The target is a DUF5753 domain-containing protein from Actinomycetes.

Target sequence: MQKYSESEQTKVPLYTEWGPREKNGLRQIQESYIPLYERTRHFRKYLPGVIPGFLQTPSYATSLLTCITEFRGIPDDVESAVEARMERSRLIQQGERSFEMVIEEATLRYCVGTSEIMAEQLKHMLTMMPLPHLSLGIIPSTAPRSIWPIEGFTIYDDSLVQVELLTAEITVQAPTEVATYTKAFGRLQKLAVYGPRARALITSAIEALD

Starting minibinder sequence: SIEEIAEKIAKILEEKGYKVLMVKPPELPEDDKDYIKVGAYTKDGEPKIVFHVYEDELKIFIIQ

The predicted pose of the binder on its target:
């Protein structure tokens, strides 16, 4: 008679340090996500600090990745990494996939690059928001909070969550832990505004750059 | 109904040769209106026109 059984409910999260992955620059990291993205049909992404990669312009992505390579002290392959990020995003969005994204109003105000780069980024989001496969919710800074930014995360279908930390990526697969992230995303979505009210927040952020 | 209007728009777009995707957005806050997105894409998958179908209005977005 077994005294215990191992189950997927108790899986330990996978902790993967950035250092070894970043040694040769950022392009390979961009490409490393392609197999996971290809098998995923429904993305739910909460990002309180940066514009989601699926919505990034090349100039915004360039500014962001340049900051990362300089901070990390790793090879500057930014041009190549941006190309990989944009191509990955384009290819994945051509299929029958859905992308639910939630950001904070403050995310619209963190100026990455020049004011011109940021304005271009925000205007691009206005162009992308109407698309059927994309859903962008923006949590107003005045929203009453029962949940708040702890970390950004991506939920892949109902089976896997990835969390980016400063020094590592956490992969969560235990069904009970994945369900906790799903519950958190639902709570964050209820605080967000969509459509015209979300566009108004973006327009306000563009005007603030003047 | 917004569903009936969206289905009629989808039919017209299909007759014009577009590939069409029709999506109801996820649950919205109580004070936001329900709507349906109807997107018209080229055969190569490039979006060209998107309609947001509300009970009392139709919003049209031309994608460049």
């Amino acid at each position: 008679m077994q005294k215990y059984s191992e189950s997927e409910q108790t899986k330990v999260p996978l902790y993967t340090e950035w250092g070894p992955r970043e040694k040769n620059g950022l392009r390979q990291i961009q490409e490393s996500y392609i197999p996971l993205y290809e098998r995923t049909r429904h993305f739910r992404k909460y990002l309180p600090g940066v514009i989601p990669g699926f919505l990034q312009t090349p100039s915004y992505a360039t500014s962001l990745l340049t900051c990362i390579t300089e901070f990390r002290g790793i090879p500057d392959d930014v041009e190549s990494a941006v190309e990989a990020r944009m191509e990955r995003s384009r290819l994945i969005q051509q299929g029958e996939r859905s992308f639910e994204m939630v950001i904070e109003e403050a995310t619209l105000r963190y100026c990455v690059g020049t004011s011109e780069i940021m304005a271009e980024q925000l205007k691009h989001m206005l162009t992308m928001m109407p698309l059927p496969h994309l859903s962008l919710g923006i949590i107003p800074s005045t929203a009453p909070r029962s949940i708040w930014p702890i970390e950004g995360f991506t939920i892949y279908d109902d089976s896997l969550v990835q969390v980016e930390l400063l020094t590592a990526e956490i992969t969560v697969q235990a069904p009970t832990e994945v369900a906790t992230y799903t519950k958190a995303f639902g709570r964050l979505q209820k605080l967000a505004v969509y459509g015209p009210r979300a566009r108004a927040l973006i327009t306000s952020a563009i005007e603030a750059l003047d | 109904s917004i569903e009936e209007i969206a289905e009629k728009i989808a039919k017209i777009l299909e007759e014009k040769g577009y590939k069409v995707l029709m999506v109801k957005p996820p649950e919205l806050p109580e004070d936001d209106k329900d709507y349906i997105k109807v997107g018209a894409y080229t055969k190569d998958g490039e979006p060209k026109i998107v309609f947001h179908v509300y009970e009392d209005e139709l919003k049209i977005f031309i994608i460049q």

Nothing here was measured in the laboratory; the structures and the effects on binding are all computational predictions.

## Candidate 1: F61→Q

The binder mutation F61→Q gave a predicted loss. On the binder's fourth strand, F61 had rested against the target's P130 and R199, and with glutamine there the binder could no longer be placed reliably. An aromatic face suits both a proline ring and the long side chain of arginine, and a flexible amide probably made a poor substitute.

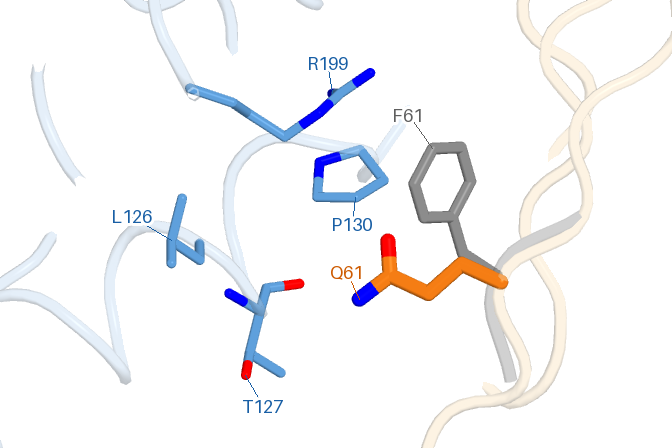
F61→Q is laid onto the earlier design's pose near target L126, T127, P130 and R199, with the old side chain gray, the new one orange and the target's residues blue. In every panel, a dashed line is a polar contact in that particular model; a bond that most other predictions lack is treated as absent in the text.

## Candidate 2: L21→V, P26→F, F61→I

Combining L21→V, P26→F and F61→I also brought a predicted loss. The binder's first-strand L21 had lain against target P132, and its loop residue P26 against target E100 and S135. The variant had no dependable pose. Losing the ring at 61 again may have mattered, but the mutations could not be judged separately.

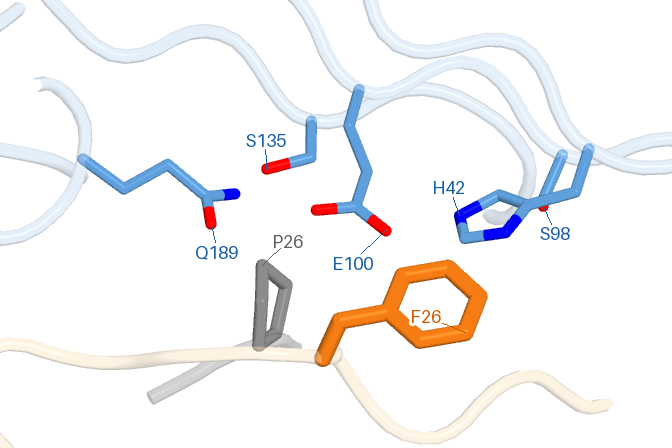
P26→F is shown with target H42, S98, E100, S135 and Q189.

## Candidate 3: I63→V

I63→V left predicted binding about where it was. Near the end of the binder's fourth strand, isoleucine had met target L131, which the shorter valine only grazed. Binder P29 also lost contact with target Y194. Neither change seemed costly, and the starting sequence remained the best design so far.

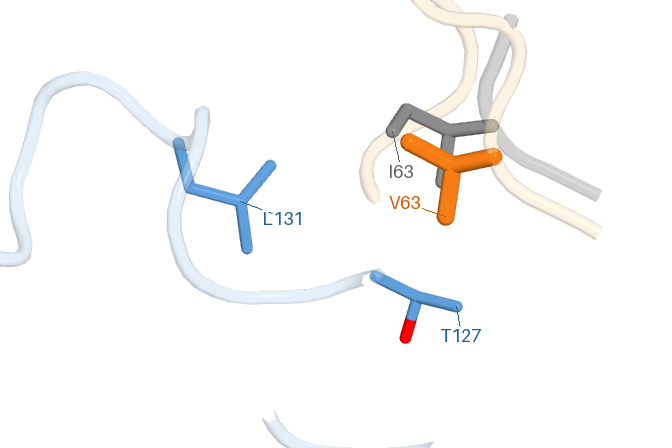
I63→V is shown beside target T127 and L131.

## Candidate 4: D31→W

With D31→W, the prediction was essentially unchanged. This binder loop position traded a salt bridge to target R197 for tryptophan packing against V193 and R197. Either the two interactions were worth about the same or neither contributed much, and the aspartate stayed.

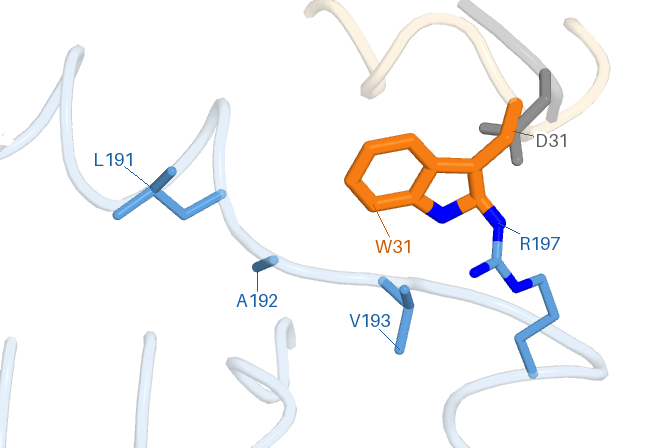
D31→W is shown with target L191, A192, V193 and R197.

## Candidate 5: K59→E

K59→E produced a predicted gain. Lysine on the binder's fourth strand had put a positive charge close to target R199, whereas glutamate formed a salt bridge with it. Replacing repulsion with attraction was the likely benefit, and this became the best design so far.

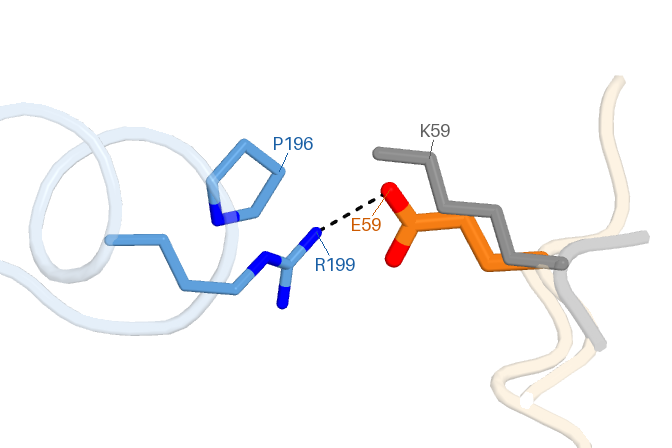
K59→E is shown near target P196 and R199.

## Candidate 6: Y41→W, V50→A

Together, Y41→W and V50→A gave a predicted gain. On the binder's second strand, Y41 had contacted only target P132. Tryptophan spread across L131, P132 and H133, reached Q94 and G95, and hydrogen-bonded to the target backbone at Q93.

On the third strand, V50 had touched target P130, L131 and P132, while alanine kept just P130. Binder K37 also stopped leaning on P130. The smaller alanine may have made room for the indole, although neither mutation was tried alone. Both were carried forward.

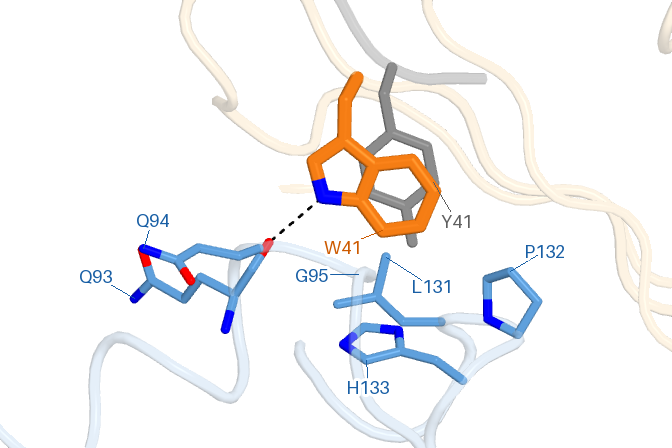
Y41→W is shown among target Q93, Q94, G95, L131, P132 and H133.

## Candidate 7: K37→G

A predicted loss followed K37→G. From the binder's second strand, lysine had lain against target P132 and hydrogen-bonded to the backbone of L131 and L134. Glycine kept only a faint touch on P132, and a new contact between binder I63 and target T127 did not compensate. Glycine also tends to destabilize strands, which may have added to the cost.

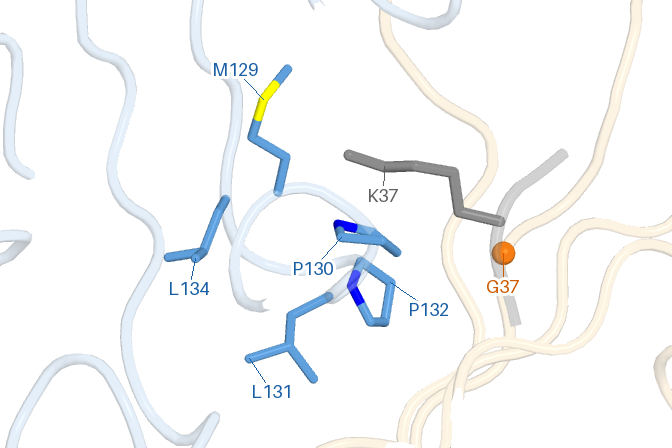
K37→G is shown with target M129, P130, L131, P132 and L134.

## Candidate 8: P47→A

P47→A resulted in a predicted loss. This binder loop proline had touched target Q93 and L131, and alanine retained only L131. In addition, binder W41 lost its hydrogen bond to Q93 and its contacts with Q94 and G95. The rigid proline therefore seemed to help hold the tryptophan against the target.

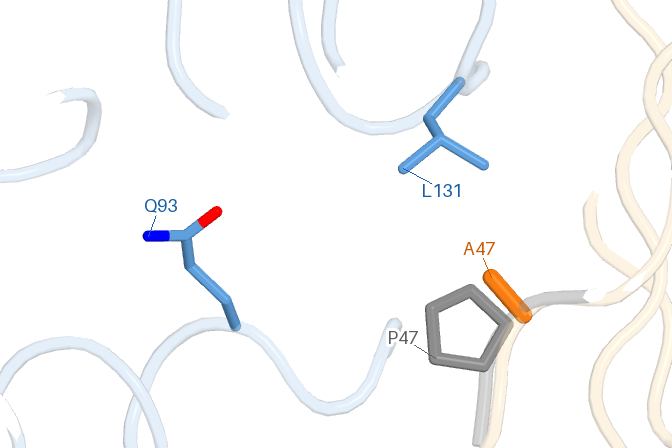
P47→A is shown next to target Q93 and L131.

## Candidate 9: M22→S, K33→R

The pair M22→S and K33→R made no appreciable predicted difference. Neither binder position, 22 on the first strand or 33 in a loop, engaged the target consistently before or after. The salt bridge from binder D32 to target R197 disappeared, suggesting that it was dispensable. The pair was not kept.

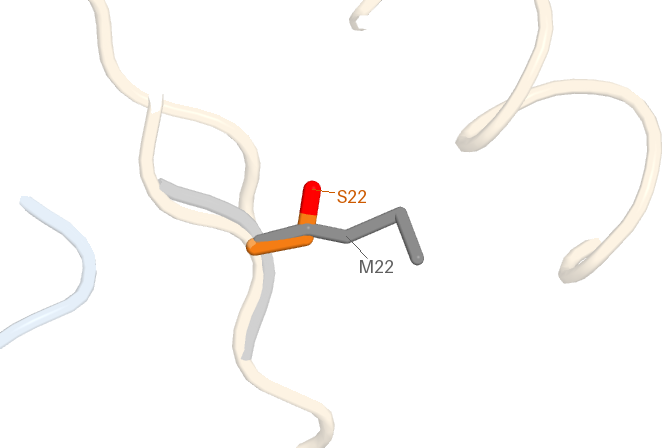
M22→S is shown with no target residue close enough to be drawn.

## Candidate 10: I63→L

For I63→L, the result was a predicted loss. Leucine still met target L131, but binder P47 no longer did. Since valine had been tolerated in the starting design, this strand position may prefer a β-branched side chain, with leucine's different shape disturbing the fit around L131.

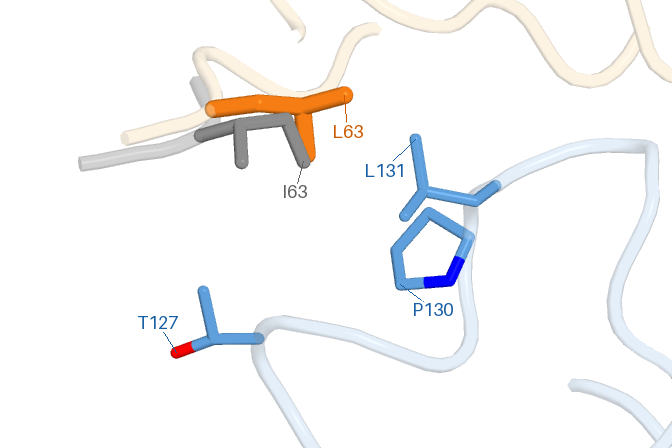
I63→L is shown with target T127, P130 and L131.

## Candidate 11: W41→N

W41→N caused a large predicted loss. The binder's tryptophan had bridged the target's Q93–G95 and L131–H133 stretches, and with asparagine no trustworthy pose emerged. Asparagine can donate a hydrogen bond, but it lacks the reach and broad surface of an indole, which were probably what anchored the binder here.

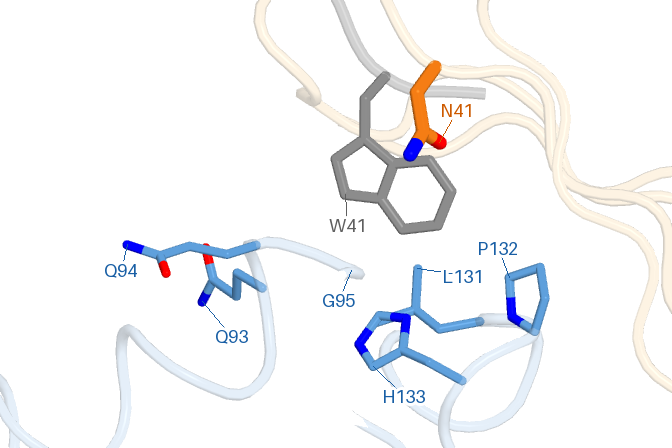
W41→N is shown with target Q93, Q94, G95, L131, P132 and H133.

## Candidate 12: P29→T, K33→R, Y35→V

The binder loop mutations P29→T, K33→R and Y35→V yielded a predicted gain. Threonine kept proline's contact with target Y194, position 33 stayed unengaged, and valine gave up tyrosine's glancing touch on target G195.

Elsewhere, binder L28 reached target K190, and binder D31 hydrogen-bonded to the backbone of Y194. The binder lost the D32 salt bridge to target R197 and the K37 hydrogen bond to target L134. The loop may have settled more favorably, but no single mutation could be credited. All three entered the best design so far.

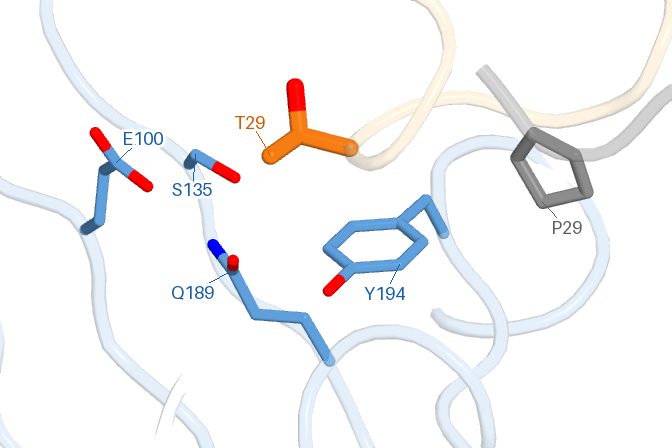
P29→T is shown with the old binder laid onto the new pose, near target E100, S135, Q189 and Y194.

## Candidate 13: E30→Y, H52→F, F61→S

E30→Y, H52→F and F61→S together led to a large predicted loss. The binder's loop residue E30 had only skimmed target Y194 and G195, but its third-strand H52 had sat against target P130 and hydrogen-bonded to that backbone. The variant's placement was uncertain. Phenylalanine cannot make that side-chain bond, and serine removes the ring at 61, so weakened support around P130 was a plausible cause.

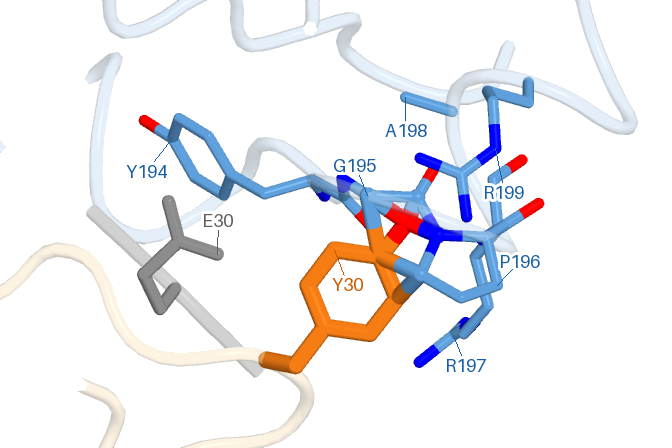
E30→Y is shown near the target stretch from Y194 to R199.

## Candidate 14: A50→Y, E59→L, F61→W

A large predicted loss came from A50→Y, E59→L and F61→W. Tyrosine at binder position 50 reached target P130, L131 and P132, but leucine gave up the salt bridge to target R199, and tryptophan kept P130 while losing R199. Binder L21, L28 and P47 also came away from target P132, K190 and L131, respectively. Crowding by the larger rings and the loss of R199 could both have contributed.

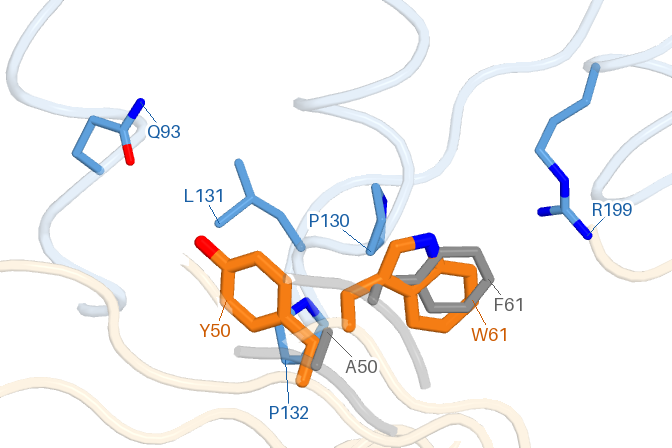
A50→Y and F61→W are shown with target Q93, P130, L131, P132 and R199.

## Candidate 15: Y54→H

Y54→H was roughly neutral in the prediction. The tyrosine, in a binder loop, had only brushed target P196, and histidine made no lasting contact. So marginal a contact apparently mattered little, and Y54 was retained.

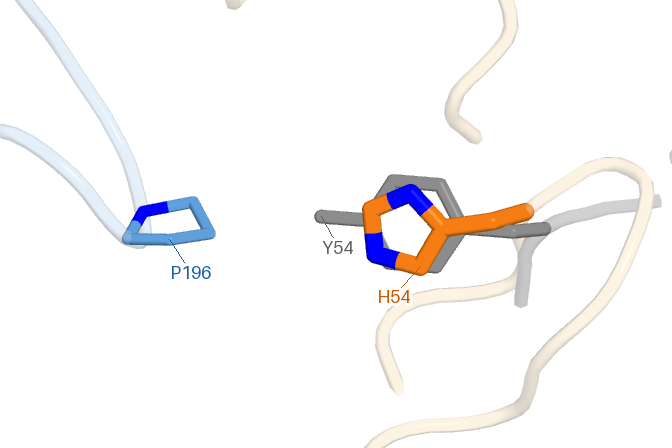
Y54→H is shown near target P196.

## Candidate 16: E30→L, H52→L, F61→E

The combination E30→L, H52→L and F61→E suffered a large predicted loss. Again the binder could not be positioned with confidence. Beyond changing the peripheral E30, it had given up both the histidine and the phenylalanine that met target P130. Glutamate at 61 might in principle pair with target R199, but it did not rescue this combination.

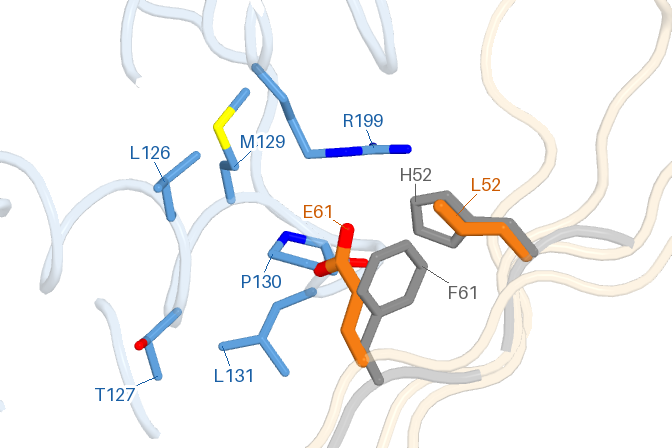
F61→E and H52→L are laid onto the earlier design's pose beside target L126, T127, M129, P130, L131 and R199.

## Candidate 17: L28→A

L28→A delivered a predicted gain. The binder's loop leucine had pressed against target Q189 and K190, whereas alanine just grazed Y194. A salt bridge between binder K19 and target E96 vanished as well. The contacts did not explain the improvement, though a bulky hydrophobic group may have been ill suited to those polar neighbors. This became the best design so far.

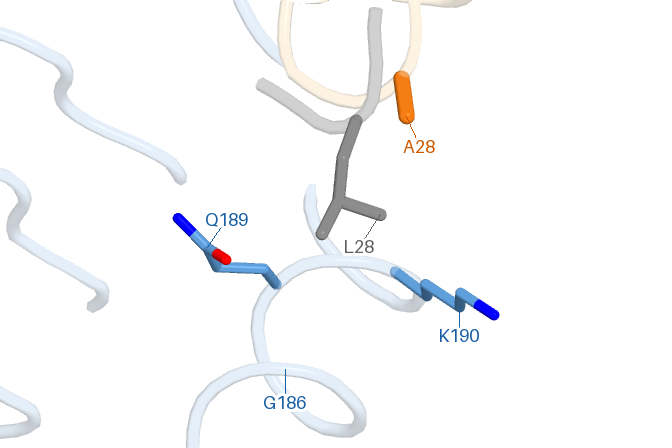
L28→A is shown with target G186, Q189 and K190.

## Candidate 18: G45→I

G45→I incurred a large predicted loss. Both residues made only slight contact with target Q93. Binder D31 gained a salt bridge to target R197, while binder P47 left target Q93 and binder I63 left target T127. These shifts hardly explained so large an effect. Glycine may permit a bend in this binder loop that β-branched isoleucine resists.

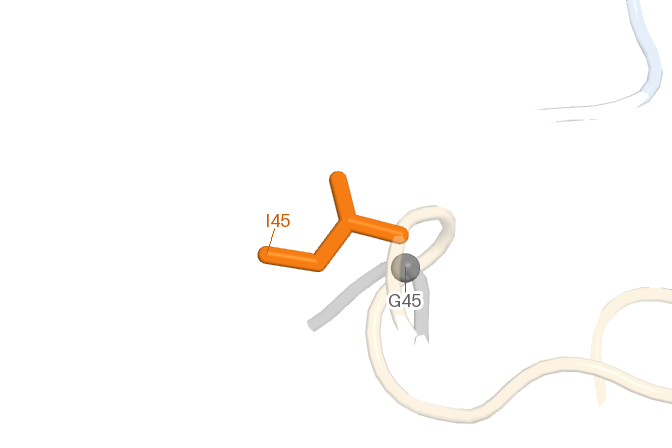
G45→I is shown with no target residue near enough to be drawn.

## The resulting design

Candidate 17 was the best overall, with a confidently modelled interface and a large predicted gain over the start. It carried L28→A, P29→T, K33→R, Y35→V, Y41→W, V50→A and K59→E.

Final sequence: SIEEIAEKIAKILEEKGYKVLMVKPPEATEDDRDVIKVGAWTKDGEPKIAFHVYEDELEIFIIQ

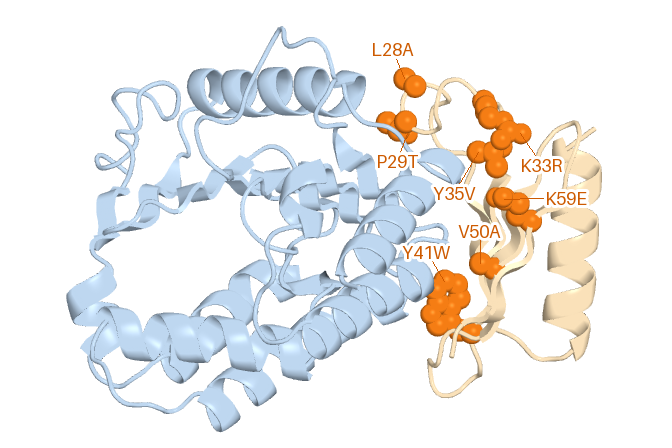
The whole final complex is shown with the target pale blue, the binder pale orange and the side chains that differ from the start as orange spheres.

## What this target wants

The predictions favor a binder that covers the target's P130–H133 loop with well-fitted, largely nonpolar side chains. Central to this is tryptophan at binder position 41, which links that loop to target Q93–G95, accompanied by a small alanine at 50 and a proline at 47. Binder L21, V23 and K37 meet target P132, and a β-branched residue at 63 suits target L131.

At target P130, the favored arrangement is an aromatic ring from binder F61 and a hydrogen bond to the backbone from binder H52, although H52 was never changed alone. Target R199 is best met by that same phenylalanine and an acidic residue at binder position 59. The binder loop near target Y194 looks more forgiving: alanine is favored over leucine at 28, and salt bridges to target R197 appear optional.

The predictions argue against a positive charge beside target R199, small or polar replacements for binder W41 or F61, and leucine at 63. They also favor keeping binder K37, G45 and P47, and advise caution with added bulk at 50 and 61, since more contact at one position can come with less elsewhere.